# A helical minibinder against Halanaerobium RecX

The starting design is a 71-residue minibinder that rests its first and third helices against a mostly helical surface of the regulatory protein RecX from Halanaerobium. All structures here are models, so every effect on binding is a prediction, not a measurement.

Target sequence: MDQEELKKAKNKAFKLLSYRERTIQEMRDRLEKKDFSLEVIDKVIDYLLDKDLLNEKRFSELWIRSRINNHPRGRRLIYKELRNKGVKKQIINTALDEYLSREEEIKMAEYLSNKWLRRRKEEDRSSYKLKNYLSNKGFDYDIIFEVTDK

Starting binder: SDRDEADALIEEIIRLLFRLQEDAISPEERRRIRERIEELLARLRALMGGGINPRVMRVLEEIFEEAARRR

A model of the two together, with the target as the first chain:
């Protein structure tokens, strides 16, 4: 094991984490981009996990809260986003169950529905198109139906 | 900028932590390294309101405390 390479890789990792939380996959990708060896990268990842500097459940919670507060969308799209970040399916499902309530999801769908309606003339406010819009935003049918069936 | 300063502080702290773990340093050099790390950690902590992830700060402090106790 090259100890100078290990030191440089830890240095990069700490700098990256000083900005924000990251997933294992993002950290791996960033270290690979700097041409660190796979052996060094694996050791750094294990080290960061041991120190709780990487924690995919914690990352998922922050992601979900950011969507609830700043970028509304349904649980199916949030799941897809976290999958794209490399978070394991079981971790995502646990995080969604713990940190995204039905009430919060309904409020997000209501917000997006109202925004969609405000941008359209009354004759252009098709119930079918609104439901499709909310489906593309990642809401399940029961949420969509509750928000749109009045 | 605060970000450039934080990056420089993190780099120097890590370099000194690696140096502190080496067997071939004198007790006096070891003491000087510890004092320097303490100074750098204090400066990094002062930047906390500038968006530094506090978990990184805590872990660097833990590593330093562990290294200091070994000697």
């Amino acid at each position: 094991m090259d100890q100078e390479e290990l030191k440089k890789a830890k240095n990069k990792a700490f700098k990256l984490l000083s900005y924000r939380e990251r997933t294992i996959q993002e950290m791996r990708d960033r270290l690979e981009k700097k041409d660190f060896s796979l052996e060094v990268i694996d050791k750094v990842i294990d080290y960061l996990l041991d120190k709780d500097l990487l924690n995919e459940k914690r990352f998922s919670e922050l992601w979900i809260r950011s969507r609830i507060n700043n970028h509304p969308r349904g649980r199916r799209l949030i799941y897809k986003e976290l999958r794209n970040k490399g978070v394991k399916k079981q971790i995502i499902n646990t995080a969604l169950d713990e940190y995204l309530s039905r009430e919060e999801e309904i409020k997000m769908a209501e917000y997006l529905s109202n925004k969609w309606l405000r941008r359209r003339k009354e004759e252009d406010r098709s119930s079918y198109k609104l439901k499709n819009y909310l489906s593309n935003k990642g809401f399940d049918y029961d949420i969509i139906f509750e928000v749109t069936d009045k | 900028s605060d970000r450039d300063e934080a990056d420089a502080l993190i780099e120097e702290i890590i370099r000194l932590l690696f140096r502190l773990q080496e067997d071939a340093i004198s007790p006096e050099e070891r003491r000087r390294i510890r004092e320097r790390i303490e100074e750098l950690l204090a400066r990094l902590r002062a930047l906390m309101g500038g968006g530094i992830n506090p978990r990184v700060m805590r872990v660097l402090e833990e590593i330093f405390e562990e290294a200091a106790r070994r000697r």

Binder I14, V56, V59 and L60 cover the target patch formed by F14, L17 and L53, while binder F18 lies against target K7 and K10. Salt bridges join binder E11 to target K15 and binder R55 to target E21 and D52. Each step mutates the template, the best binder so far, and is compared with it.

## Step 1: F18Y+V56Y

Binder F18 lies against target K7 and K10, and V56 against target L17 and S18. The predicted effect is strongly negative. No reliable binding pose emerges. Tyrosine may be too large for the valine's space, though the added hydroxyl at position 18 could also contribute.

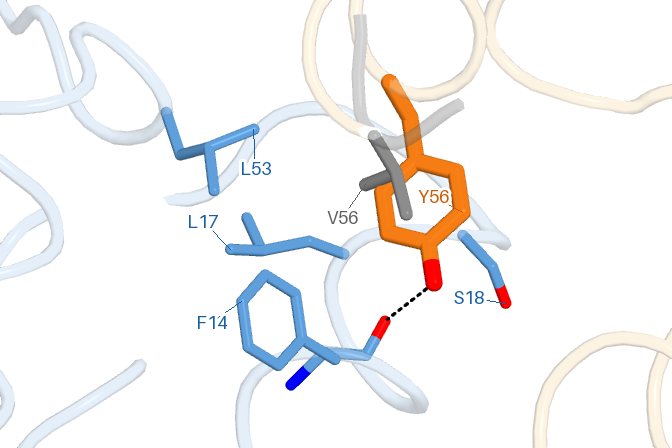
V56Y near target F14, L17, S18 and L53, with the old side chain gray, the new one orange and target residues blue. These views use one predicted model apiece and draw its polar contacts as dashes; the text goes by what most predictions agree on, which may be fewer bonds.

## Step 2: E11Y+N53Y+R55W

Binder E11 pairs with target K15, N53 hydrogen-bonds to the backbone of target L17 and S18, and R55 bridges to target E21 and D52. The combination is predicted to diminish binding sharply. The complex cannot be modeled with confidence, plausibly because aromatic rings replace several well-matched polar groups at once.

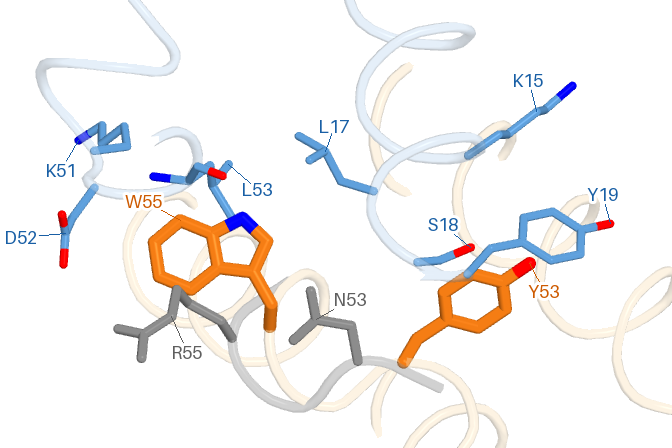
R55W and N53Y laid onto the template's pose, near target L17, S18, D52 and L53.

## Step 3: I10R+L60V

Binder I10 only grazes target N11, F14, K15 and S18, while L60 rests on target F14. The pair is predicted to be deleterious. The binder shifts: R10 meets target S18, V60 has no lasting contact, and binder R3 and D7 lose their hold on target S18, Y19 and K15. Valine may be too short to reach F14, and arginine may sit poorly near K15.

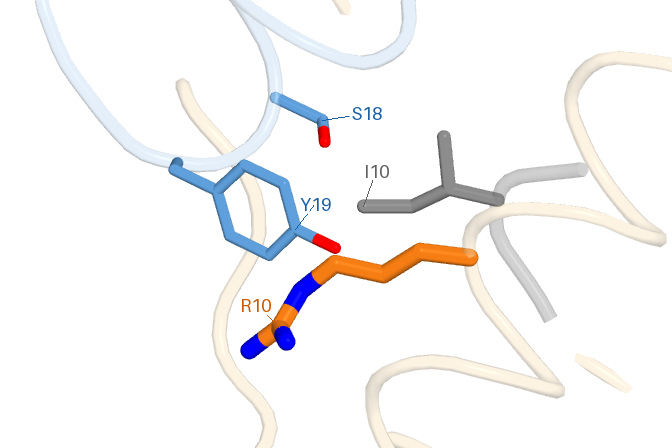
I10R near target S18 and Y19, with the old binder laid onto the new pose.

## Step 4: D7L+V59D

Binder D7 lies against target K15, and V59 sits among target F14, K51 and L53. The predicted effect is heavily negative, and the binder finds no dependable placement. Burying a carboxylate beside F14 and L53 is a likely cost, as is removing one near K15.

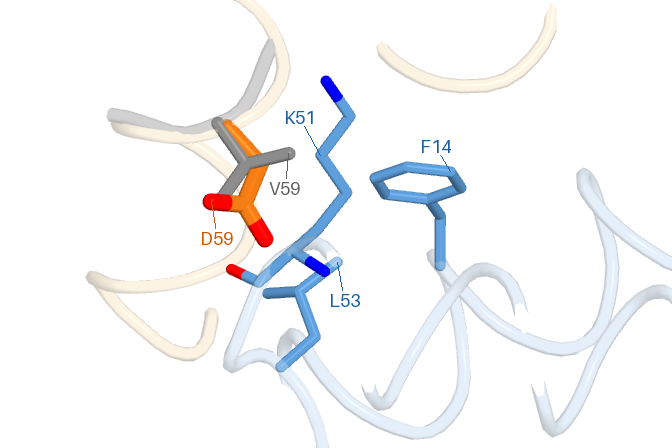
V59D laid onto the template's pose, among target F14, K51 and L53.

## Step 5: I10E+I52W+R55Y

Binder I10 skims the surface around target F14, I52 brushes target S18, and R55 pairs with target E21 and D52. Together the mutations are predicted to be highly deleterious. The pose is uncertain. Tyrosine cannot replace arginine's salt bridges, but the new charge at 10 or the bulk at 52 could matter too.

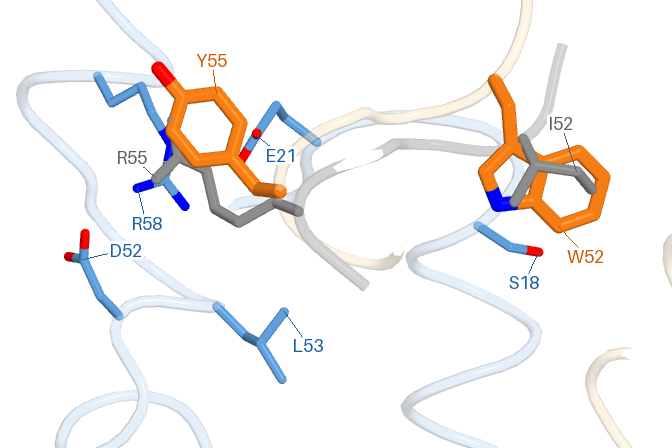
R55Y and I52W near target S18, E21, D52, L53 and R58.

## Step 6: E11A+V59G+R70A

Binder E11 contacts target N11 and K15, V59 contacts target F14, K51 and L53, and R70 has no steady partner. This set is predicted to be neutral, so the template stays. A11 and G59 scarcely reach the target, and binder R55 loses target E21. Binder I63 and E66 now engage target K51, which may offset the losses.

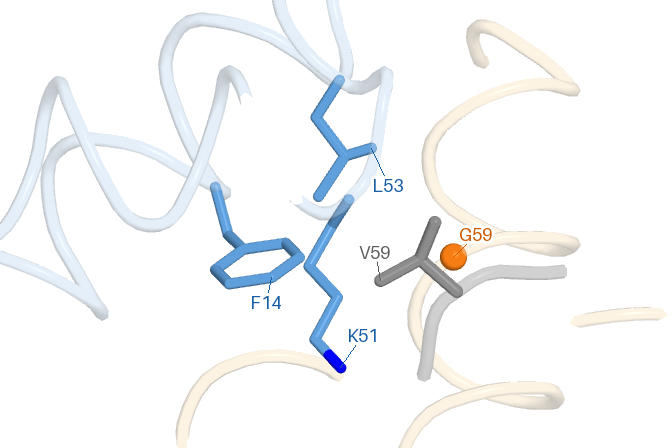
V59G beside target F14, K51 and L53.

## Step 7: R15D+R34E

Binder R15 only brushes target K7, and R34, on the second helix, makes no lasting target contact. The pair is predicted to boost binding and becomes the template. D15 forms a salt bridge with target K7, binder I10 settles onto target F14, and binder E66 pairs with target K51. Turning repulsion from K7 into attraction is the likeliest reason, although E34 may also help by making the binder more negative toward this lysine-rich surface.

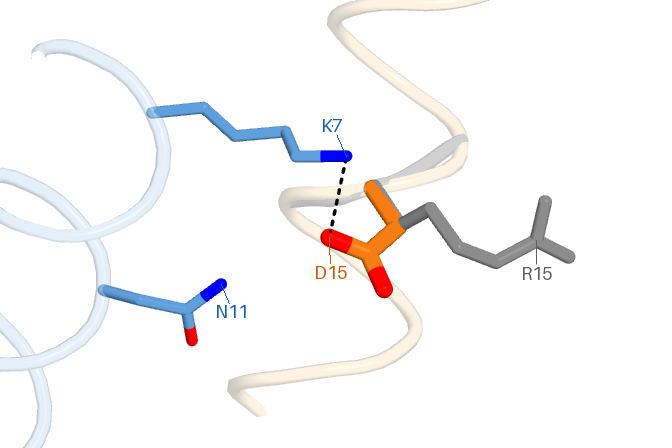
R15D beside target K7 and N11.

## Step 8: R3Y+R55Y+V56I

In the template, R3 touches target S18 and Y19, R55 pairs with target E21 and D52, and V56 rests on target L17 and S18. These mutations are predicted to diminish binding greatly. No trustworthy pose results. Losing the salt bridges of R55 is again a suspect, but cannot be separated from the other changes.

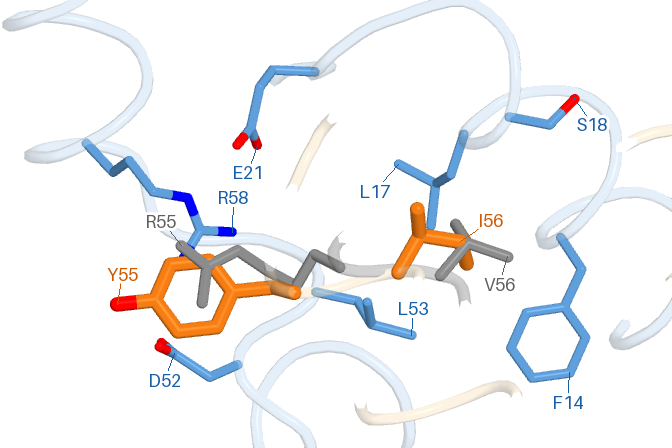
R55Y and V56I near target F14, L17, S18, E21, D52, L53 and R58.

## Step 9: R3Y+V59I

Binder R3 hydrogen-bonds to target S18 and leans on target Y19, while V59 fits among target F14, K51 and L53. The predicted effect is strongly negative, with no well-defined complex. Isoleucine might crowd a site that tolerated glycine, but R3Y, shared with step 8, could equally be responsible.

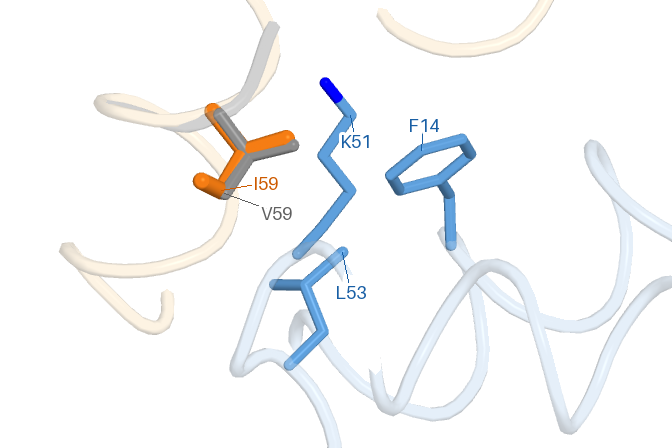
V59I among target F14, K51 and L53.

## Step 10: V56S+L60F

Binder V56 covers target L17 and S18, and L60 covers target F14. This pair is predicted to be deleterious. S56 hydrogen-bonds to the backbone of target S18, but F60 finds no stable contact. The binder shifts, pulling its I10 off target F14 and pairing its D15 with target K15. The new polar bonds apparently do not repay the lost nonpolar packing.

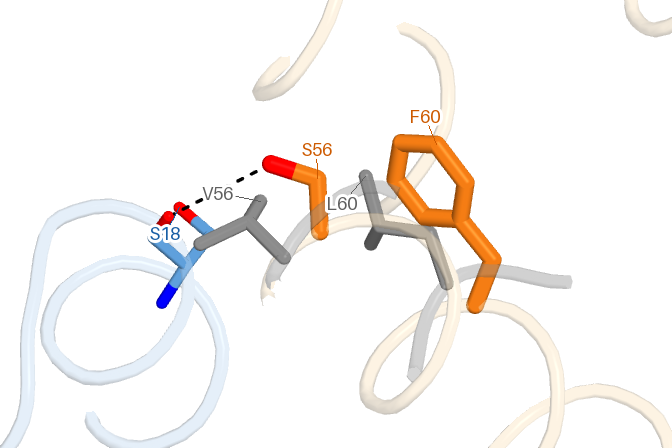
V56S and L60F near target S18, with the old binder laid onto the new pose.

## Step 11: E22Y+I52T+I63Y

Binder E22 has no steady partner, I52 rests on target S18, and I63 grazes target F14, Y47 and K51. The predicted effect is positive, and all three mutations enter the template. Y22 lies against target Q3, while T52 only skims target S18 and Y63 skims target K10 and Y47. Binder N53 and R55 lose some packing. Extending the interface to Q3 may help, but no mutation is tested alone.

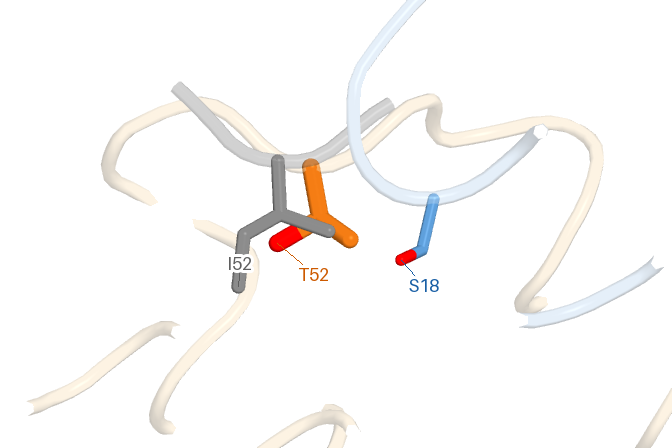
I52T beside target S18.

## Step 12: I25P+T52A

Binder I25 lies in a loop with no lasting target contact, and T52 brushes target S18. The predicted effect is neutral, and the template is unchanged. P25 stays clear of the target, and A52 grazes target S18, Y19 and R20, suggesting that threonine's hydroxyl adds little.

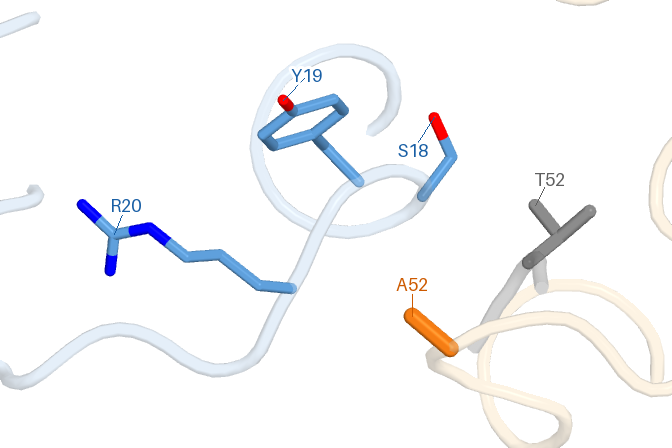
T52A near target S18, Y19 and R20.

## Step 13: T52A+Y63G+R70A

Binder T52 lightly touches target S18, Y63 lightly touches target K10 and Y47, and R70 has no regular partner. Binding is predicted to stay about the same, so none is kept. G63 makes no steady contact, which suggests that the ring of Y63 is not what sustains the gain from step 11.

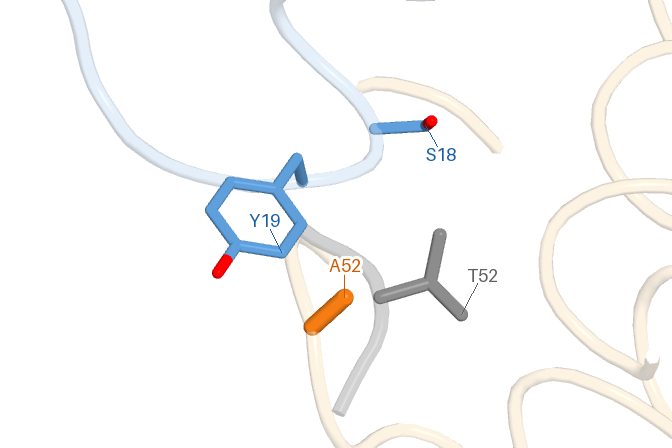
T52A near target S18 and Y19.

## Step 14: A24G+A46V+G50K

Binder A24, in a loop, and A46 and G50, on the second helix, all lack steady target contacts. The set is predicted to be neutral and is not adopted. The new residues also stay off the target. Binder Y22 loses target Q3 without evident cost, so the contacts leave the gain in step 11 unexplained.

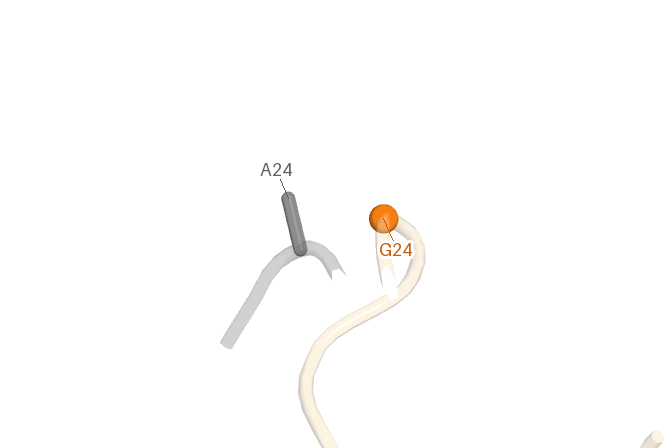
A24G, with no target residue close enough to be drawn.

## Step 15: I10R+I14M+D15Y

Binder I10 rests on target F14 and K15, I14 on target N11 and F14, and D15 pairs with target K7. The combination is predicted to diminish binding severely. R10 hydrogen-bonds to target N11 and M14 keeps F14, but Y15 loses K7. Binder E11 also loses target K15, which pairs with binder D7 instead. Removing an acid and adding a base probably suits these lysines poorly.

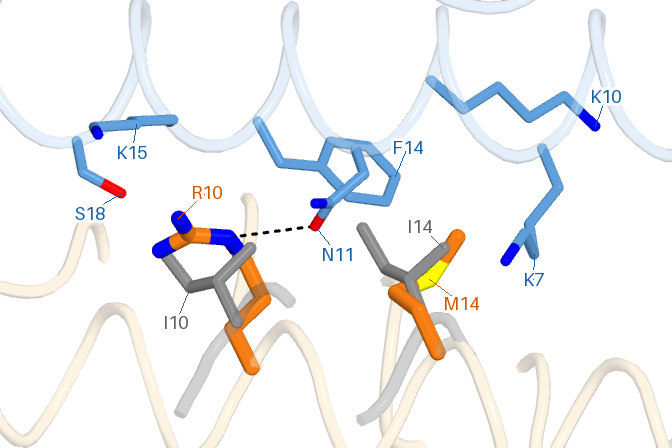
I10R and I14M near target K7, K10, N11, F14, K15 and S18.

## Step 16: T52A+R70A

Binder T52 skims target S18, and R70 makes no persistent contact. The predicted effect is negligible, and the template stands. A52 brushes target S18 and Y19, and A70 remains free, consistent with both positions being peripheral.

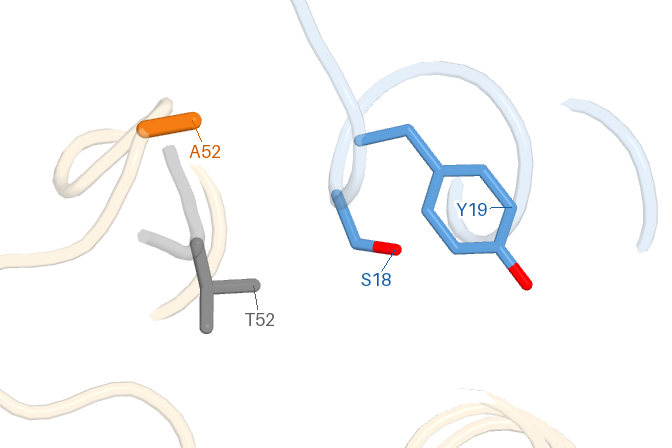
T52A beside target S18 and Y19.

## The resulting design

The best design is the template from step 11, carrying R15D+E22Y+R34E+I52T+I63Y. It is predicted to bind far better than the start, with a confidently modeled interface.

Final binder: SDRDEADALIEEIIDLLFRLQYDAISPEERRRIEERIEELLARLRALMGGGTNPRVMRVLEEYFEEAARRR

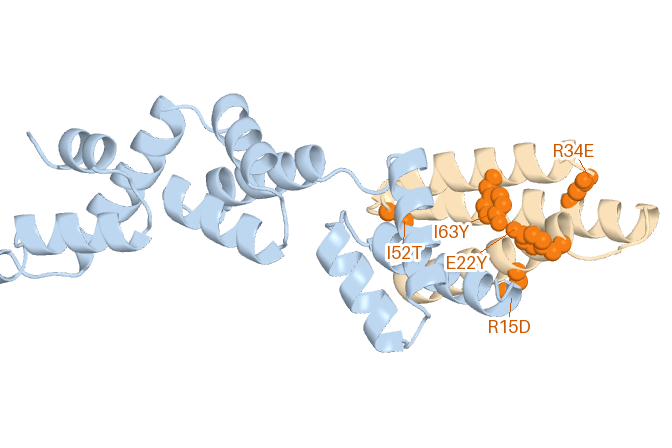
The final complex, with the target pale blue, the binder pale orange and side chains that differ from the start as orange spheres.

## What RecX wants from a binder

The predictions favor an aliphatic core over target F14, L17 and L53, supplied by binder I10, I14, V56, V59 and L60, with binder F18 against target L6, K7 and K10. Around it they favor complementary charges: binder D15 facing target K7, binder D7 and E11 near target K15, and binder R55 facing target E21 and D52. Binder R3, against target Y19, also seems worth keeping. Binder positions 52, 63 and 70 accept small residues, and E11A+V59G is tolerated alongside R70A.

The predictions disfavor variants with aromatics at binder positions 3 or 55, a charge at 10, replacements for V56 or L60, or aspartate or isoleucine at 59. Because these mutations always come with others, each is a warning sign and not an isolated cause.